Improving a minibinder for a cyanobacterial Knr4/Smi1-like protein

The target is a Knr4/Smi1-like domain-containing protein from Cyanophyceae, possibly one domain of it. Its site combines helices, strands and loops, with aromatic, aliphatic and charged side chains.

Target sequence: MPTLHLFYHFLMSKLLEELAYIFEWLEYTVPDLADRYNPGLTRQQIDNLVKDLPFRLSEEVYELYRWRNGESDFGYYNGECMVDFLFPDHHISGNLSIPFWPLQDAIKTYCKLWKMEESNLKNPPYEGAHLWDRKWFPIASMENKSMLIVVGDLNPSPIYQIEYVFHDRPLRVYKSLTSMISTIAECCESDLYKLIRDDDDEKEEMFFYIKLDEEKQEAEKDTYKKYNS

Starting binder, 89 residues: MSEEIKKLIEELKELRSDFKIFLFLASGPPNVGGFSLPKNLPPDIPFIKEYASPLKDMTPEEEVEYVKKVGEIVRKKYKEKEEEIKKLL

The two are predicted to dock like this:
């Protein structure tokens, strides 16, 4: 049994180890968090879902969906206390709330965006109009309708953000999925995040969310630079 | 450049921005298909109020066709403003 544990430890990637750490940290903070995430997919299930994409997804994206297949419910909340598992973007959002999409929904979104772009390319509403690129794949959204994307055929891919109001093209926010998760895991370990309880007395509702502790912004910037420079 | 031409150019920029916001709202996954403006957007964007509200009642297939129709409307509005600018030059 001890030898088998060491064998499994050697087989786990850094990404999976840090996802497991973040998940334990979140479960300690908000009990029953695991019930909000869909079970991970097998490699064959992922291959089946992505077979018609015009590109290949990175091994890190496969590891992510093998770990969990997104959230079963994107946030708020039928009058119950809810905390989503969130990937913070310290440069774009003040809140730690990034819904992680199930792979099948991510694919539906990709297909819809690409169909709109195909139509746009044929009959653009104005010169230089574009919405999407053939190799942009969405894995999560942020509060305020931002998307996190990976680029097909890159292995690993950087993490980019599209913010619909302000950007003509994706902004690179993390060097890779592993870099992003390493940043978050170290911020958790260093106690850089706070759990915020927010009551709405009129609706008798209680909200929890996770955000960067304002007094620890410099420590977070150092952690970000460590993994994303 | 005249102040009138500057105003028309700003209206073209707003039309492009409004259309990009519309496209992003149309692209979201179905389980967030109930439309709500992001908390950080300016209040009351007339283009979004007029064209984005029907999205919540549509299937994904209907959304794609509707987006094409809105794109044609934007194309017409954009060309009309370009012609107004040409007349002032």
């Amino acid at each position: 049994m001890p030898t088998l544990h060491l064998f499994y430890h050697f087989l786990m990637s850094k990404l999976l180890e840090e996802l497991a750490y973040i998940f334990e940290w979140l479960e300690y903070t908000v009990p029953d968090l695991a019930d909000r995430y869909n079970p991970g997919l097998t490699r064959q299930q992922i291959d089946n879902l992505v077979k018609d994409l015009p590109f290949r997804l990175s091994e890190e994206v496969y590891e992510l969906y093998r770990w969990r297949n997104g959230e079963s419910d994107f946030g708020y909340y039928n009058g119950e206390c809810m905390v989503d598992f969130l990937f913070p973007d310290h440069h774009i959002s003040g809140n730690l709330s990034i819904p992680f999409w199930p792979l099948q929904d991510a694919i539906k979104t990709y297909c819809k965006l690409w169909k709109m772009e195909e139509s746009n390319l044929k009959n653009p509403p104005y010169e230089g109009a574009h919405l999407w690129d053939r190799k942009w794949f969405p894995i999560a959204s942020m509060e305020n309708k931002s998307m996190l994307i990976v680029v097909g055929d890159l292995n690993p891919s950087p993490i980019y953000q599209i913010e619909y109001v302000f950007h003509d093209r994706p902004l690179r926010v993390y060097k890779s999925l592993t870099s992003m998760i390493s940043t978050i895991a170290e911020c958790c370990e260093s106690d850089l995040y706070k759990l915020i309880r927010d009551d709405d007395d009129e609706k008798e509702e209680m909200f929890f969310y996770i955000k960067l502790d304002e007094e620890k912004q410099e420590a977070e910037k150092d952690t970000y630079k460590k993994y994303n420079s | 450049m005249s102040e009138e031409i500057k105003k028309l150019i700003e209206e073209l920029k707003e039309l492009r921005s409004d259309f990009k916001i519309f496209l992003f709202l149309a692209s979201g996954p179905p389980n967030v298909g109930g439309f709500s403006l992001p908390k950080n957007l300016p209040p009351d964007i007339p283009f979004i109020k007029e064209y984005a509200s029907p999205l919540k009642d549509m299937t994904p297939e209907e959304e794609v066709e509707y987006v094409k129709k809105v794109g044609e409307i934007v194309r017409k509005k954009y060309k009309e403003k370009e012609e107004e600018i040409k007349k002032l030059l």

All structures and binding effects here are computed, not measured. Each mutant is compared with the template, the best design so far. Replacements are always in the binder. The starting design cannot be placed reliably on the target, so its contacts are unknown.

1. Q: Arg16→Leu in helix 1 accompanies Asn40→Pro in a loop. Is predicted binding better or worse?
A: Worse; predicted binding drops. Both positions lose hydrogen-bonding side chains, but neither design docks reliably, so contacts cannot explain the result.

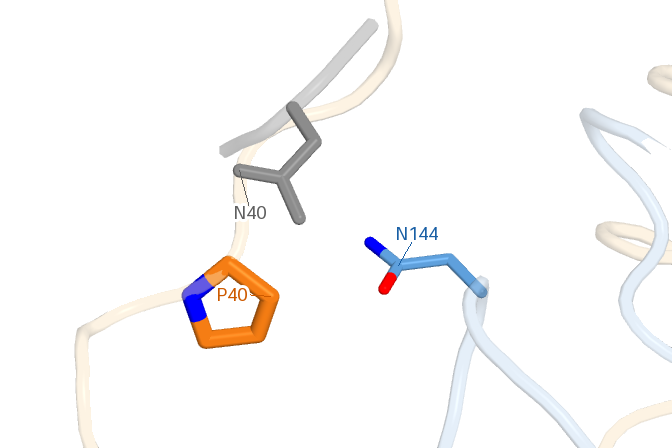
Asn40→Pro near target Asn144, with the old binder overlaid on the new pose; old side chains are gray, new ones orange and target residues blue. The close-ups each come from a single predicted structure, whose polar contacts are dashed; only those that persist from model to model count as bonds in the text.

2. Q: Would Ile21→Phe with Phe24→Trp, both in helix 1, be expected to bind more weakly or more strongly?
A: Probably neither; the predictions are roughly equal. Larger aromatic side chains leave the placement unresolved.

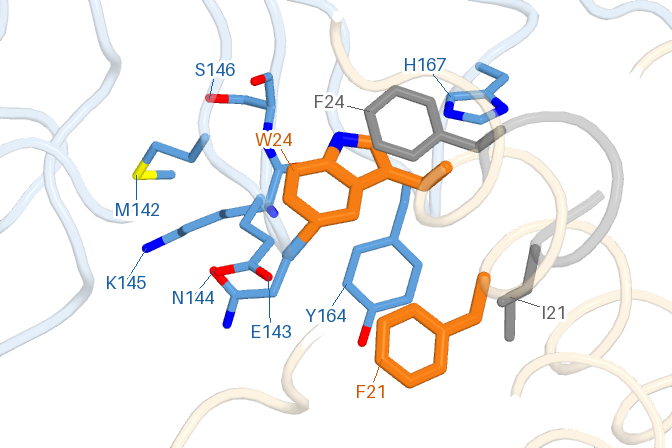
Ile21→Phe and Phe24→Trp with target residues including Asn144, Tyr164 and His167.

3. Q: If the binder carried Ile21→Val in helix 1 and Asn31→Ala in a loop, would modelled binding strengthen?
A: No, it stays about the same in the model. Trimming both side chains reveals no dependable interface.

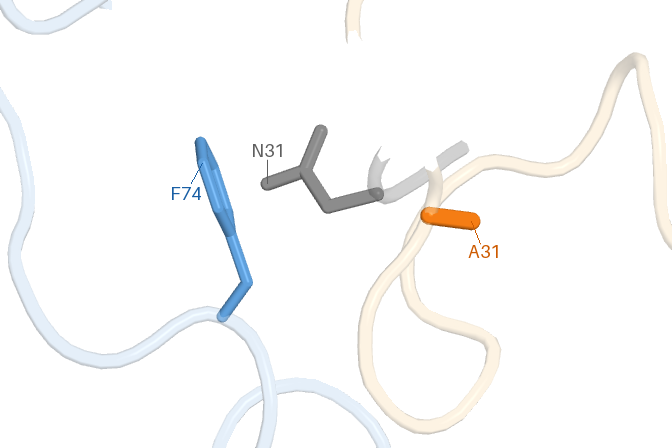
Asn31→Ala near target Phe74.

4. Q: Does Phe24→Pro in helix 1, with Asn40→Leu in the loop, improve or worsen predicted binding?
A: It is predicted to worsen. Proline removes an aromatic ring and can disrupt a helix, a possible cause, though the docking remains uncertain.

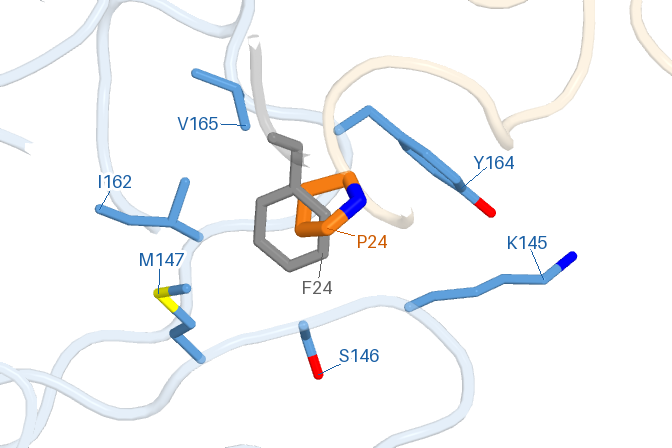
Phe24→Pro with target residues including Met147, Ile162 and Tyr164.

5. Q: Is Leu41→Trp in a loop, with Arg75→Val in helix 3, expected to weaken or strengthen binding?
A: Weaker binding is the likelier prediction. The mutant adds bulk and removes a positive charge, but no trustworthy contacts show which matters.

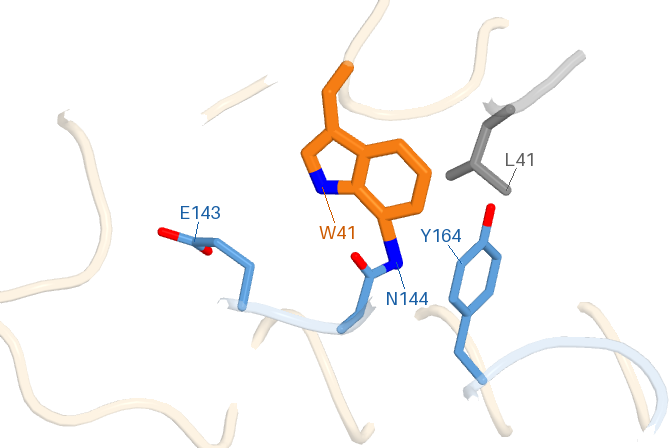
Leu41→Trp near target Glu143, Asn144 and Tyr164, with the old binder overlaid on the new pose.

6. Q: Would Lys68→Glu and Glu72→Arg, reversing two charges in helix 3, strengthen computed binding?
A: No, computed binding stays about level. Net charge is unchanged, and the binder still has no settled position.

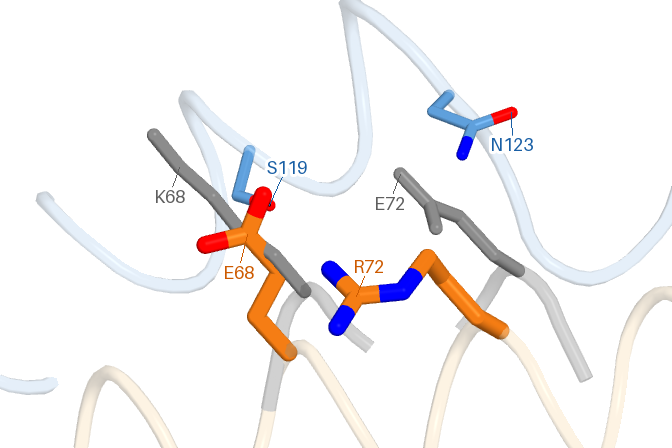
Lys68→Glu and Glu72→Arg near target Ser119 and Asn123.

7. Q: With Ile21→Leu and Ser27→His in helix 1, is predicted binding better or worse?
A: Worse; the prediction falls. Histidine may be too bulky here, but without a credible complex that is speculation.

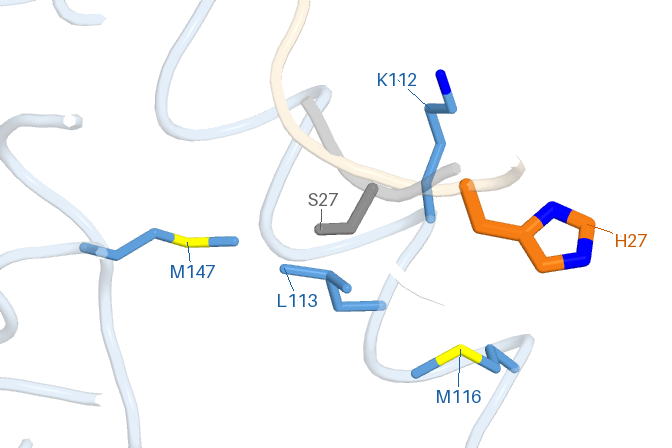
Ser27→His near target Lys112, Leu113, Met116 and Met147.

8. Q: Would Ser27→Ala in helix 1, with Gly28→Leu in the adjoining loop, be expected to bind more weakly or more strongly?
A: More strongly, most likely, and the model now finds a definite placement. Ala27 rests against target Leu113 and Met116, and Leu28 against target Trp101. Nonpolar side chains plausibly suit this hydrophobic patch, though their contributions cannot be separated. This mutant becomes the template.

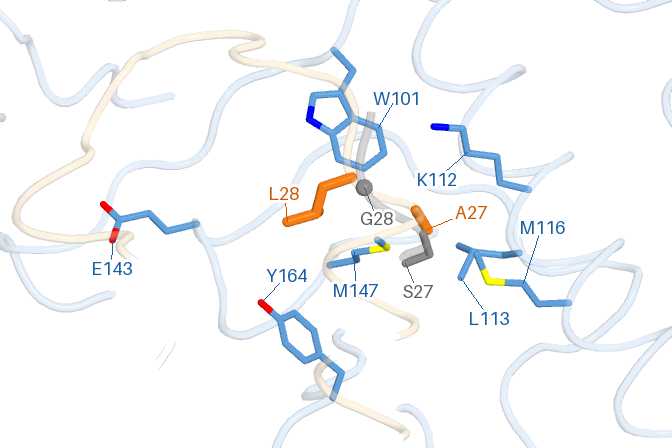
Ser27→Ala and Gly28→Leu with target residues including Trp101, Leu113 and Met116.

9. Q: Binder Arg16 in helix 1 lies against target Tyr126, and Gly71 in helix 3 grazes target Pro125. Would Arg16→Glu with Gly71→Gln strengthen predicted binding?
A: Yes, it is predicted to strengthen. Glu16 keeps the Tyr126 contact, Gln71 hydrogen-bonds to target Ser119 and Asn120, and binder Val74 now meets Tyr126. Glutamine's amide probably helps by reaching polar partners that glycine cannot, although Glu16 may also contribute. Both replacements join the template.

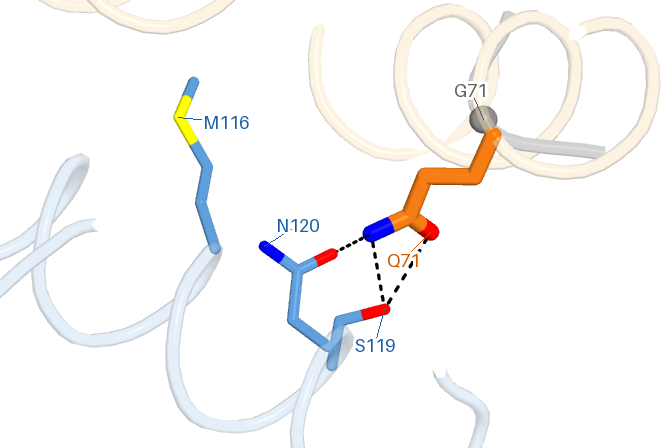
Gly71→Gln with target Met116, Ser119 and Asn120.

10. Q: Binder Phe24 nestles among target Leu113, Leu131, Trp132, Ile162 and Tyr164, while loop residue Pro29 touches target Trp101 and Asp105. Is predicted binding better or worse with Phe24→Ile and Pro29→Arg?
A: Worse; predicted binding drops. Ile24 retains only Leu131 and Tyr164, and Arg29 finds no lasting partner. The binder shifts, trading its Ala27 backbone hydrogen bond to target Thr109 for one from Ala26 to target Lys112. An underfilled pocket and a looser loop could both contribute.

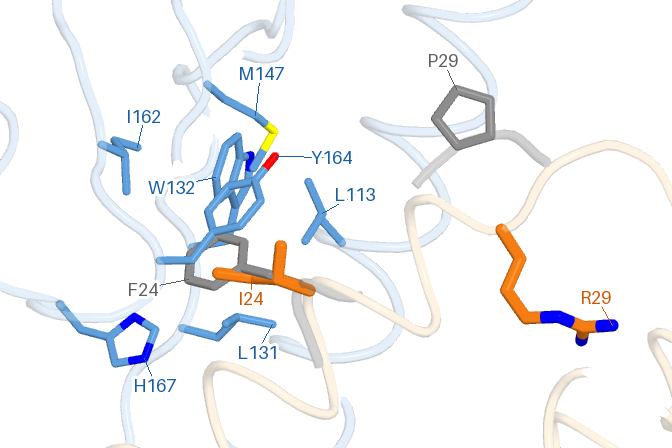
Phe24→Ile and Pro29→Arg with target residues including Leu131, Trp132 and Tyr164.

11. Q: Pro29 sits against target Trp101 and Asp105, and binder Tyr78 in helix 3 against target Tyr126. Would Pro29→Lys with Tyr78→Arg be expected to bind more weakly or more strongly?
A: Far more weakly, by prediction, and reliable docking is lost. Flexible, charged side chains may be poor substitutes for rings that lie against target aromatics.

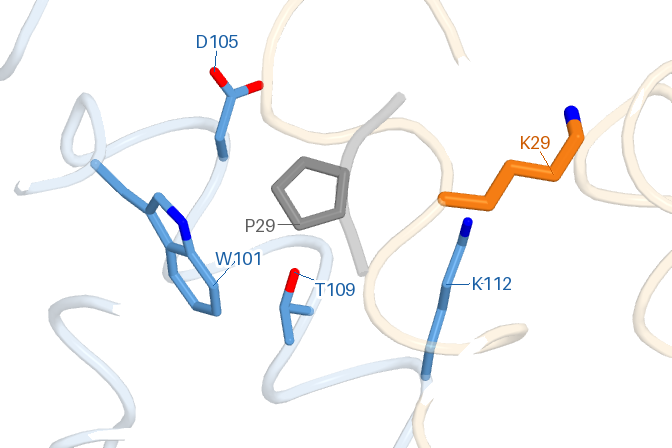
Pro29→Lys near target Trp101 and Asp105, overlaid on the template's pose.

12. Q: Binder Gln71 hydrogen-bonds to target Ser119 and Asn120, and Pro29 touches Trp101 and Asp105. Would Pro29→Met with Gln71→Phe strengthen modelled binding?
A: No, modelled binding weakens sharply. Met29 only brushes target Lys112, and Phe71 contacts both former partners without hydrogen-bonding. The binder shifts and again loses its bond to target Thr109. Hydrophobic bulk apparently cannot make up for the lost ring and amide.

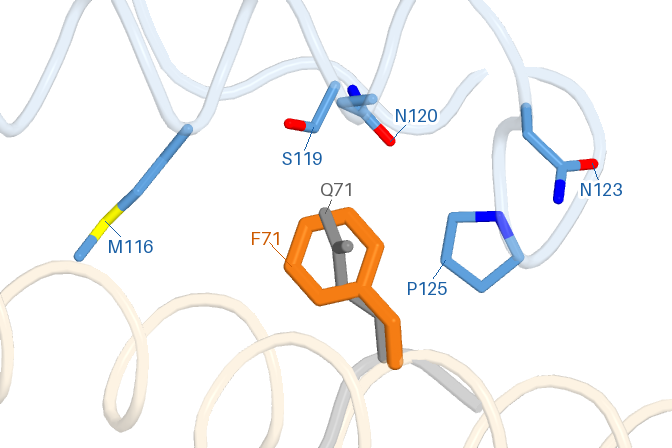
Gln71→Phe with target residues including Ser119 and Asn120.

13. Q: Starting from those same contacts, do Pro29→Leu and Gln71→Trp improve or worsen predicted binding?
A: It is predicted to be much worse. Leu29 makes no stable contact, while Trp71 covers target Ser119, Asn120 and Pro125 and hydrogen-bonds to the Asn123 backbone. The shifted binder loses contacts with target Thr109, Met116 and, through its Val74, Pro125. The recurring shift suggests Pro29 holds the loop in place, though it is never replaced alone.

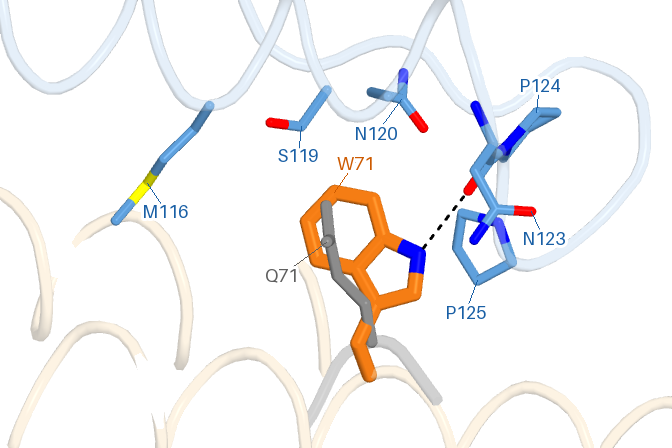
Gln71→Trp with target residues including Ser119, Asn120, Asn123 and Pro125.

14. Q: Near Gln71 and its hydrogen bonds, binder Arg75 bonds to target Asn123 and the backbones of Asn123 and Pro124, and leans on Pro125. Would Gln71→Leu with Arg75→Asp be expected to weaken or strengthen binding?
A: Much weaker binding is predicted, with no dependable placement. Neither new side chain can donate hydrogen bonds, which probably leaves this polar region unsatisfied.

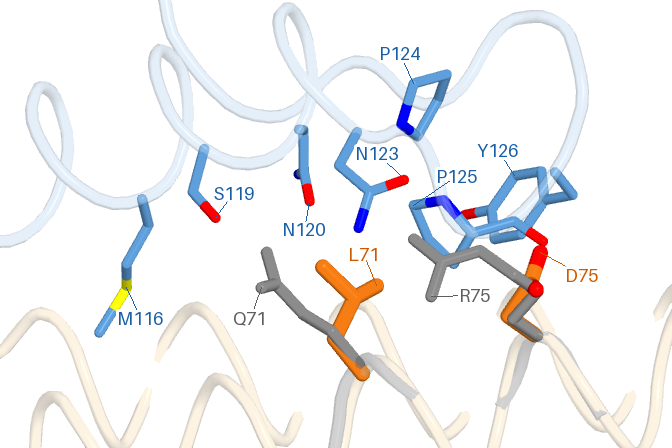
Gln71→Leu and Arg75→Asp near target Ser119, Asn120 and Asn123, overlaid on the template's pose.

15. Q: In helix 1, Ala26 skims target Lys112 and Met116, while Ala27 touches target Leu113 and bonds through its backbone to Thr109. Would Ala26→Lys with Ala27→Ile strengthen computed binding?
A: No, computed binding falls steeply and the placement becomes uncertain. Isoleucine may crowd this close approach, and Lys26 may repel target Lys112.

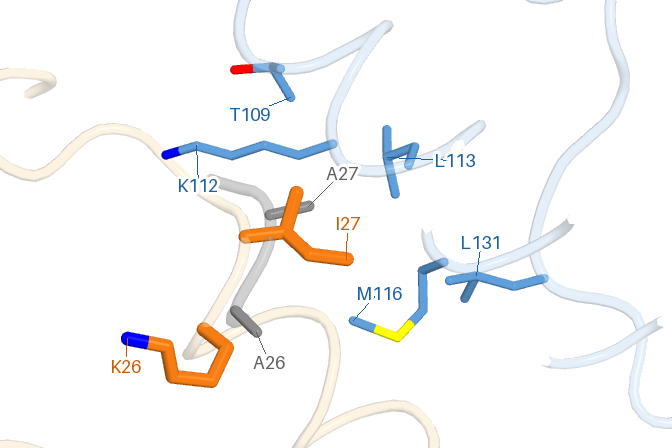
Ala26→Lys and Ala27→Ile with target residues including Thr109, Lys112 and Leu113.

16. Q: Binder Leu23 in helix 1 contacts target Met116 and Leu131, while loop residue Ser36 has no consistent partner. Is predicted binding better or worse with Leu23→Gln and Ser36→Gly?
A: Better; predicted binding improves. Gln23 keeps both contacts and adds a hydrogen bond to target Asn120, so it seems suited to this boundary between hydrophobic and polar surface. Gly36 has no steady contact either, but may let the loop adjust: binder Pro38 now meets target Asn144, and Asn40 bonds to target Glu143. Both replacements are kept.

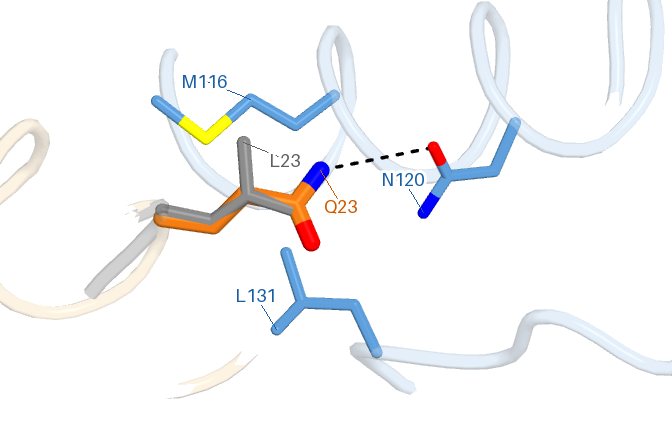
Leu23→Gln with target Met116, Asn120 and Leu131.

The best design overall carries Arg16→Glu, Leu23→Gln, Ser27→Ala, Gly28→Leu, Ser36→Gly and Gly71→Gln. It is predicted to bind far better than the start, through a confidently modelled interface.

Final binder: MSEEIKKLIEELKELESDFKIFQFLAALPPNVGGFGLPKNLPPDIPFIKEYASPLKDMTPEEEVEYVKKVQEIVRKKYKEKEEEIKKLL

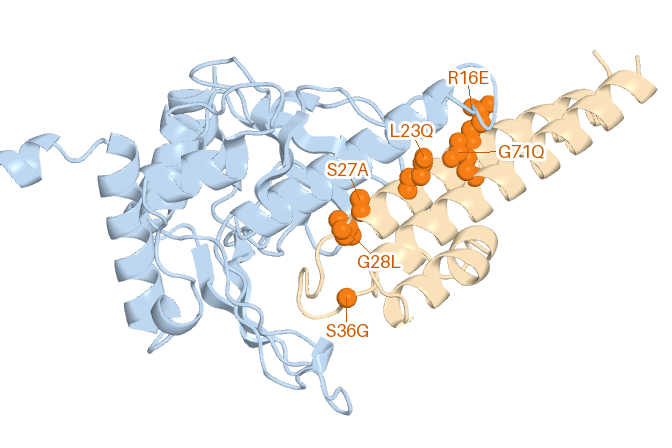
The final complex, with the target pale blue, the binder pale orange and side chains differing from the start as orange spheres.

What does this target want? Since replacements come in pairs, single-position preferences are inferences. The predictions favor an aromatic residue at binder position 24, filling the pocket around target Leu113, Leu131, Trp132, Met147, Ile162 and Tyr164. They favor small residues at 26 and 27, close to the target helix bearing Thr109, followed by Leu28 and Pro29 against target Trp101.

Beside this hydrophobic core, they favor hydrogen-bond donors: binder Gln23 for target Asn120, and Gln71 and Arg75 for target Ser119 and Asn123. Binder Tyr78 rests against target Tyr126. Binder Lys20, Lys39 and Glu63 form salt bridges with target Asp168, Glu205 and Lys112, respectively, though their importance is untested.

The predictions argue against losing the ring at binder position 24, enlarging 26 or 27, replacing Pro29 or Tyr78, and putting hydrophobic or acidic residues in place of Gln71 and Arg75.